Biochemist: A lone phenylalanine, the site's only aromatic residue, sits on a strand of our target, integration host factor subunit beta from Bacteria division WOR-3.

The target sequence is: MTITKADLVEKVTRLVAPNITKRDVARIVQMLIDEVCQTLRDGNRIEIRGFGVMNTKLRKPKVARNPKTKEPVNIPPRRVPVFKASRLLKKSLMKKGI

The starting minibinder, with 63 residues and two helices, is: SNKEIMMKVLTIFVLKAIGLALLKKRSRKGLSKKKRKKIQKLADQAFEIADKEFKEFEEESNG

In silico complex, binder last:
């Protein structure tokens, strides 16, 4: 049920061997993961055709109430990751479900 | 299956990343003319495979 990094490396290696080695594919996969994470940490948007858009949203600070003490609690602003699937991906998933 | 769909999408993504990484390697200094051409050819092959996989994904999703 879960696709791992190793599964992806194996699949891609089969498509690019022998000219590009499994070691090189594994390194590129890790660099790609790192770059995605850093891009999101920098507040930048990532668009991947056929997959979707990755972005972050800044959740507004708010004052909530401690349910036990009833005293106000400041919830600071926070950045959360968001993903919007491409139309193509949505169609492929709906077709399998229908 | 949904696993197969996600594997295809991720595979295309990685193939494009390989092509881009090879183009970055090609632009490094100290490389011979022969080596630059070889790296360029490998990058072109990665992009070509990615385009084939994307066309298949597009056809399967639209058909």
């Amino acid at each position: 049920m879960t696709i791992t990094k190793a599964d992806l490396v194996e699949k891609v290696t089969r498509l690019v061997a022998p000219n590009i080695t499994k070691r090189d594919v594994a390194r590129i996969v890790q660099m790609l993961i790192d770059e995605v994470c850093q891009t999101l940490r920098d507040g930048n948007r990532i668009e991947i055709r056929g997959f979707g858009v990755m972005n972050t949203k800044l959740r507004k600070p708010k004052v909530a109430r401690n349910p036990k003490t009833k005293e106000p609690v400041n919830i600071p602003p926070r950045r959360v990751p968001v993903f919007k699937a491409s139309r193509l991906l949505k169609k492929s998933l709906m077709k399998k479900g229908i | 299956s949904n696993k197969e769909i996600m594997m295809k999408v991720l595979t295309i993504f990685v193939l494009k990343a390989i092509g881009l990484a090879l183009l970055k390697k090609r632009s490094r200094k100290g490389l011979s003319k022969k080596k630059r051409k070889k790296i360029q050819k490998l990058a072109d092959q990665a992009f070509e495979i990615a385009d084939k996989e994307f066309k298949e994904f597009e056809e399967e999703s639209n058909g």

Structural biologist: All structures and binding effects here are predictions, not measurements. Each round is compared with the parent sequence, the best design so far, and only improvements carry forward.

Biochemist: What does K16R do in the binder's first helix?

Structural biologist: It makes binding more likely, by the model, and enters the parent sequence. Lysine and arginine both put a positive charge near the target's Arg49, and binder Ile5 loses contact with target Lys96, so the contacts don't explain the gain.

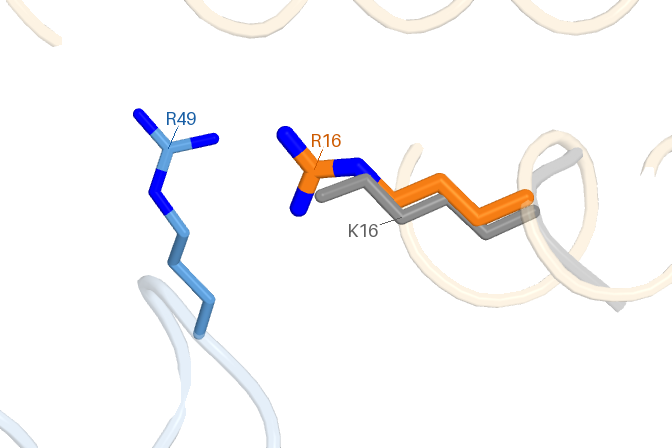
K16R is shown with the old side chain gray, the new one orange and target Arg49 blue. These views use one predicted model apiece and draw its polar contacts as dashes; a bond that most other predictions lack is treated as absent in the text.

Biochemist: What about M7R with R16H, in the same helix?

Structural biologist: The pair is far less likely to bind, by the model. Met7 lies against the target's Ile3, Asp7, Leu8 and Lys11, whereas arginine keeps only Lys11. His16 hardly reaches target Arg49, and binder Met6 loses target Phe51 and Leu89. Lost hydrophobic packing is a plausible cause, but either substitution could be responsible.

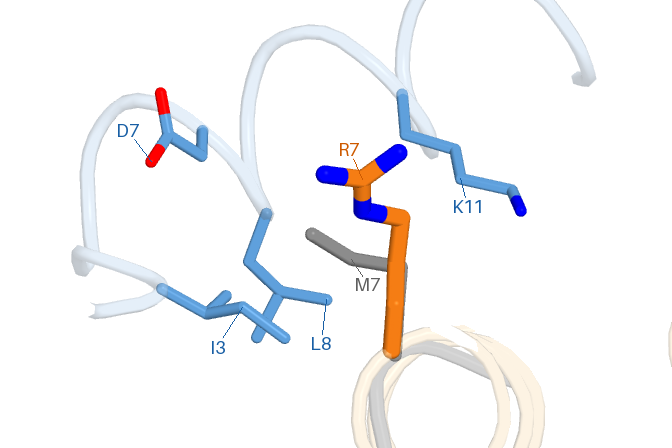
M7R is shown with target Ile3, Asp7, Leu8 and Lys11.

Biochemist: And S61A with G63S, at the binder's C-terminus?

Structural biologist: The model rates binding more likely, so both are kept. Ala61, like the serine, rests against target Leu88 and Ser92, and alanine generally suits a helix better. In the terminal loop, Ser63 keeps glycine's backbone hydrogen bond to target Lys95 and adds another hydrogen bond to it. Either change could contribute.

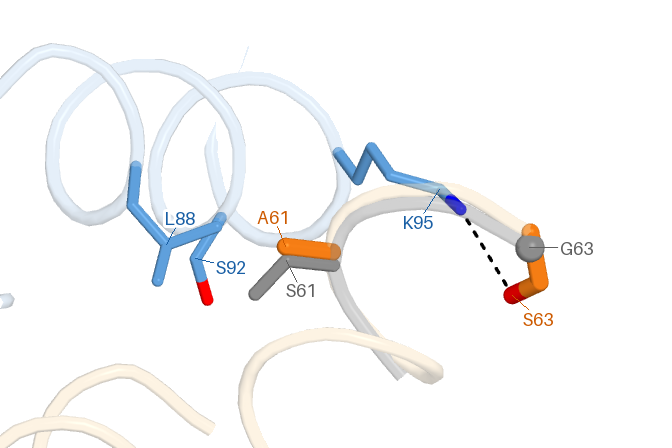
S61A and G63S appear beside target Leu88, Ser92 and Lys95.

Biochemist: How does I5V fare in the first helix?

Structural biologist: The predicted chance of binding is about the same, so Ile5 stays. The shorter valine gives up the target's Ser92 but still meets Leu93 and Lys96, suggesting that the serine contact matters little.

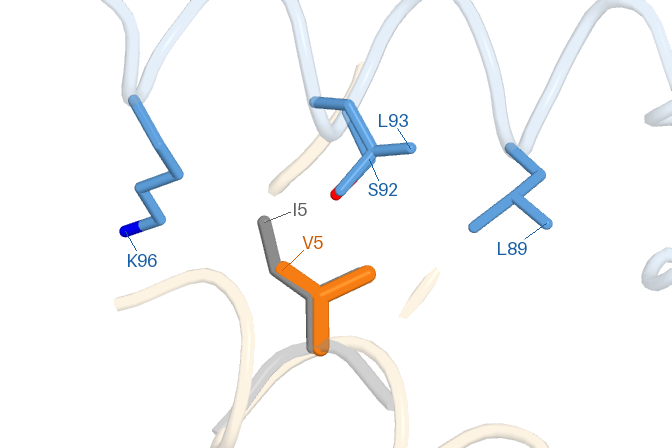
I5V is drawn with target Leu89, Ser92, Leu93 and Lys96.

Biochemist: What happens with S1L, in the N-terminal loop?

Structural biologist: Binding becomes less likely, by the model. Leucine settles against target Lys96, which serine only grazes, but binder Met6 loses target Leu89. That loss may outweigh a new contact with a flexible lysine.

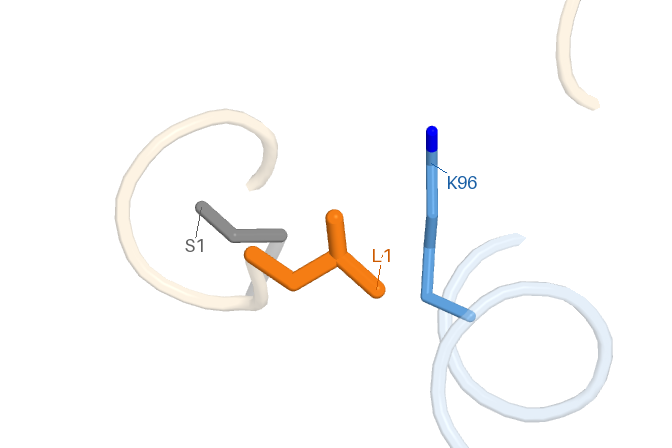
S1L appears beside target Lys96.

Biochemist: And V14T in the first helix, together with S63A?

Structural biologist: That design is predicted to be less likely to bind. Val14 nestles among target Leu8, Val12 and Val29, while threonine, similar in shape but polar, keeps only Val12. Ala63 retains just the backbone hydrogen bond to target Lys95. Binder Ala61 gains a backbone bond to that lysine, and binder Phe57 loses target Gly50. A hydroxyl probably suits the hydrophobic patch poorly, though this round doesn't separate the substitutions.

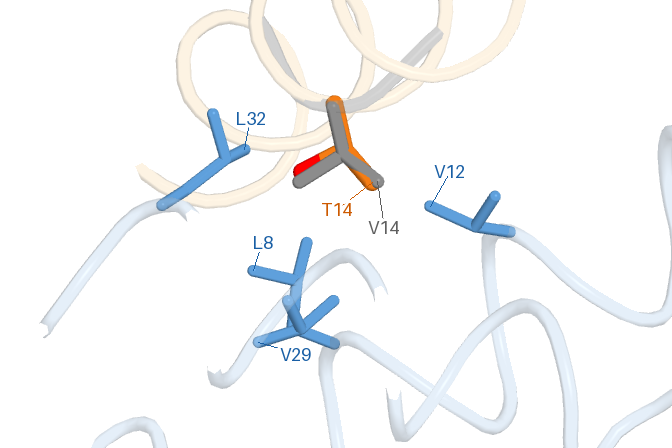
V14T is shown with target Leu8, Val12, Val29 and Leu32.

Biochemist: What does F54L do in the second helix?

Structural biologist: By the model, it leaves the design far less likely to bind. Phe54 lies against target Arg49 and Leu88, whereas leucine only brushes Leu88. Binder Phe57 and Ala61 also lose target Gly50 and Leu88, respectively, although binder Ala21 gains target Ile28. The broad ring seems to help seat this end of the helix.

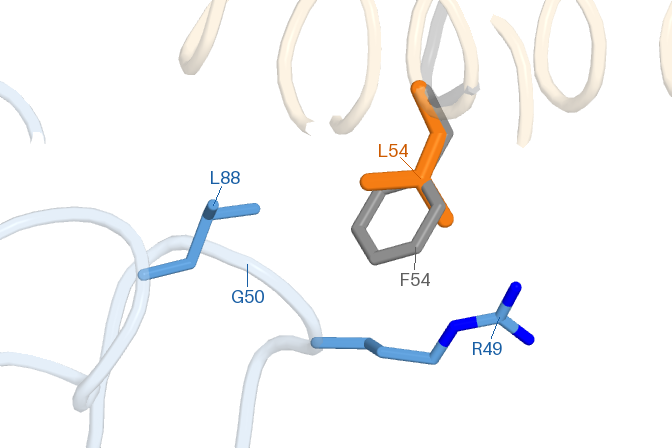
F54L is drawn with target Arg49, Gly50 and Leu88.

Biochemist: How about I18M, back in the first helix?

Structural biologist: Binding is about as likely as before in the model, so Ile18 stays. Methionine trades the target's Ile28 for Ile20 and Val25, and binder Phe13 picks up target Val36. One set of hydrophobic contacts apparently serves as well as the other.

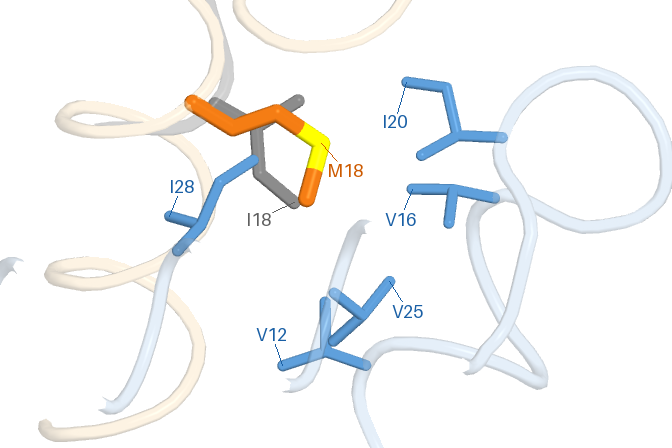
I18M appears with target Val12, Val16, Ile20, Val25 and Ile28.

Biochemist: And M7L with E60D, one in each helix?

Structural biologist: The model sees no real difference, and neither is kept. Leu7 holds methionine's contacts with target Ile3, Leu8 and Lys11, losing Asp7, while binder Leu10 gains target Phe51. Asp60 loses glutamate's backbone hydrogen bond to target Lys95. Leucine seems to preserve the packing that matters.

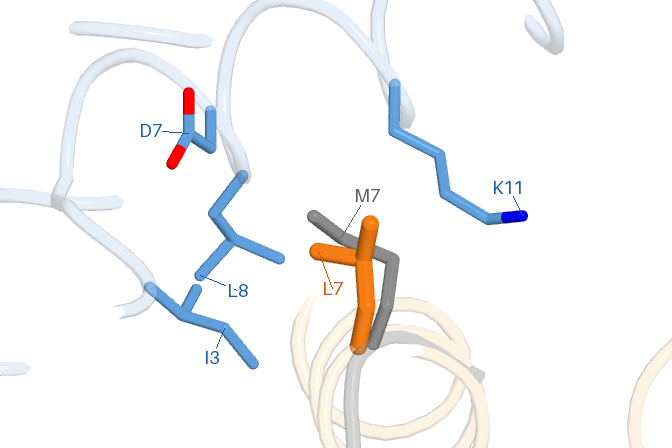
M7L is shown with target Ile3, Asp7, Leu8 and Lys11.

Biochemist: What comes of L10D, in the first helix?

Structural biologist: Binding is far less likely, by the model. Leu10 sits against target Leu8, but the aspartate variant cannot be placed reliably, so its contacts are unknown. The likely problem is the cost of burying a charge against a hydrophobic surface.

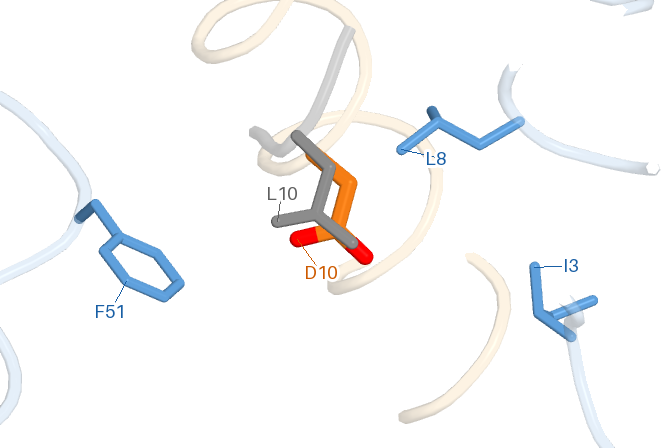
L10D is drawn with target Ile3, Leu8 and Phe51.

Biochemist: And F13T, one turn along?

Structural biologist: This design is more likely to bind, by the model, and becomes the parent sequence. Phenylalanine touches target Leu32 and Ile48, and threonine only Ile48. Binder Arg16 now leans on target Arg49, while binder Ala17 and Phe57 lose target Leu32 and Gly50, respectively. Removing the ring may let the helix settle differently, but the contacts give no clear explanation.

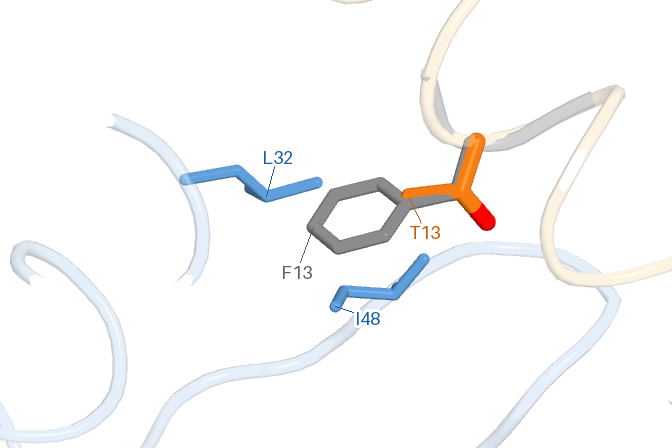
F13T appears beside target Leu32 and Ile48.

Biochemist: What about I49M with N62V, in the second helix?

Structural biologist: The predicted likelihood of binding hardly moves, so neither carries forward. Methionine meets target Leu15 as isoleucine does. Val62 loses asparagine's hydrogen bond to target Lys91 and only skims Lys91 and Lys95, so that bond may be dispensable.

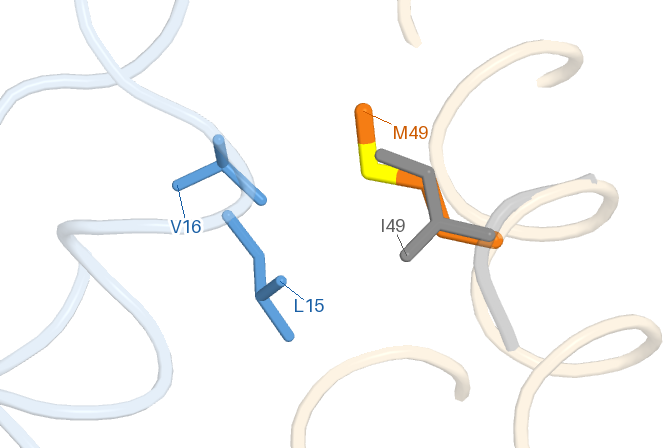
I49M is shown with target Leu15 and Val16.

Biochemist: And N2D with S63G, at opposite ends of the binder?

Structural biologist: They make binding neither more nor less likely in the model, and the parent sequence stands. Asp2 rests on target Leu93, as asparagine does. Gly63 replaces serine's hydrogen bond to target Lys95 with a backbone one. This hints that Ser63 is not essential, though N2D could mask an effect.

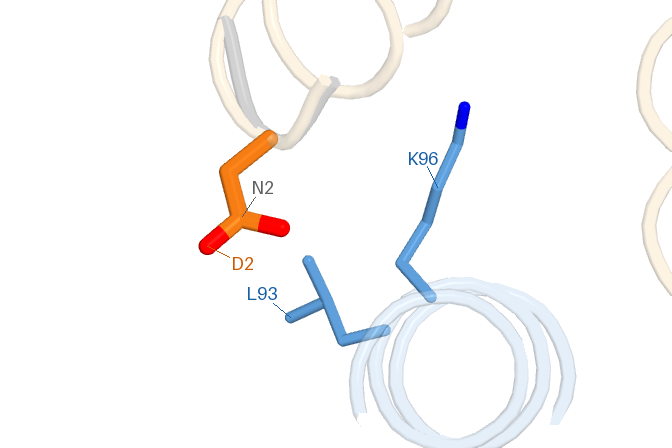
N2D is drawn with target Leu93 and Lys96.

Biochemist: How does L10Y fare?

Structural biologist: It is about equally likely to bind, by the model, so Leu10 stays. Tyrosine keeps target Leu8 and adds Ile3 and Phe51, but binder Met6 loses that phenylalanine. The ring seems to fit, perhaps at its neighbor's expense.

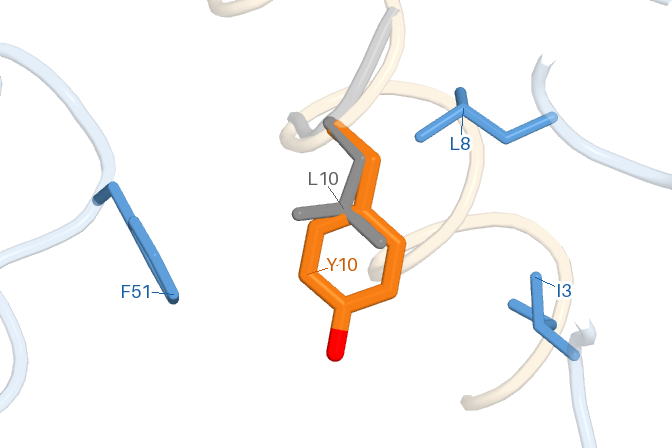
L10Y appears with target Ile3, Leu8 and Phe51.

Biochemist: What does I18V do?

Structural biologist: The modelled chance of binding holds steady, and Ile18 remains. Valine keeps the contact with target Ile28 and adds Ile20, while binder Leu10 gains target Phe51. Together with I18M, this suggests tolerance for different hydrophobic shapes.

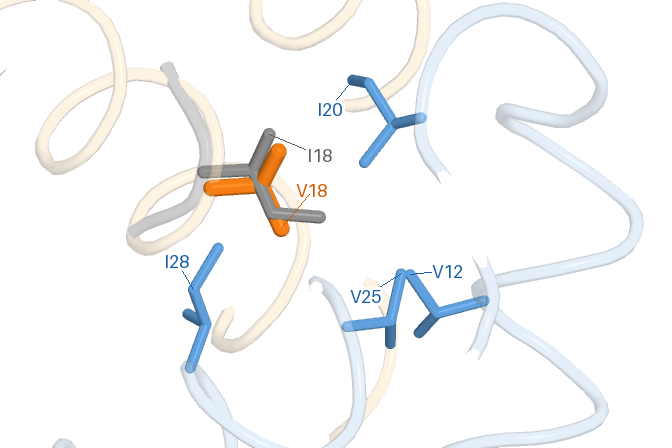
I18V is shown with target Val12, Ile20, Val25 and Ile28.

Biochemist: And F57L, in the second helix?

Structural biologist: The model finds binding about as likely, so Phe57 stays. Its ring covers target Leu88, Leu89 and Ser92, while leucine keeps only Leu88, and binder Ala61 gains target Lys91. A ring appears less necessary here than at binder position 54.

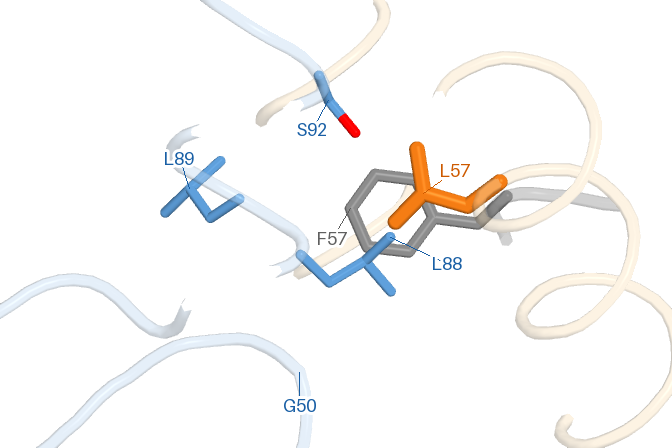
F57L is drawn with target Gly50, Leu88, Leu89 and Ser92.

Biochemist: Which design comes out best overall?

Structural biologist: The one carrying F13T, K16R, S61A and G63S. By the model, it is far more likely to bind than the starting design, and its interface is predicted with confidence.

Its sequence is: SNKEIMMKVLTITVLRAIGLALLKKRSRKGLSKKKRKKIQKLADQAFEIADKEFKEFEEEANS

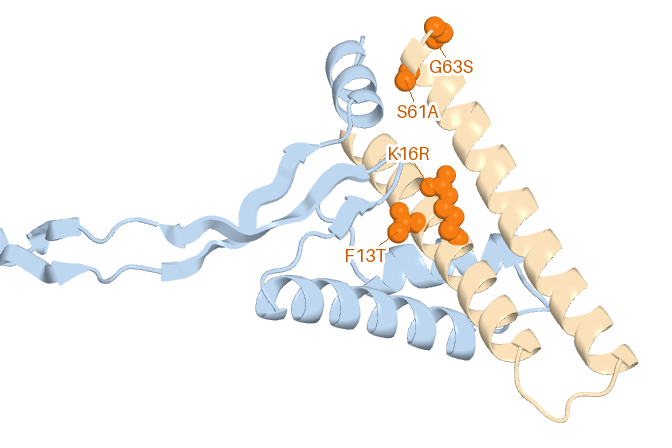
The final complex shows the target in pale blue and the binder in pale orange, with side chains that differ from the start as orange spheres.

Biochemist: So what does this target want from a binder?

Structural biologist: The predictions favor a hydrophobic face on the first helix, against the target's Leu8, Val12 and Phe51. That means methionine or leucine at binder position 7, leucine or tyrosine at 10, and probably valine at 14, with Met6 reaching target Leu89. They prefer threonine to phenylalanine at 13 and arginine to lysine at 16, while 18 accepts isoleucine, methionine or valine.

On the second helix, they favor Phe54 against target Arg49 and Leu88, and Ala61 paired with the terminal Ser63, whereas position 57 tolerates leucine. They disfavor aspartate at 10 and leucine at 54 or 1. Arginine at 7, histidine at 16, threonine at 14 and alanine at 63 are suspect too, though each appears only in a pair. Extra contacts alone do not reliably improve predicted binding.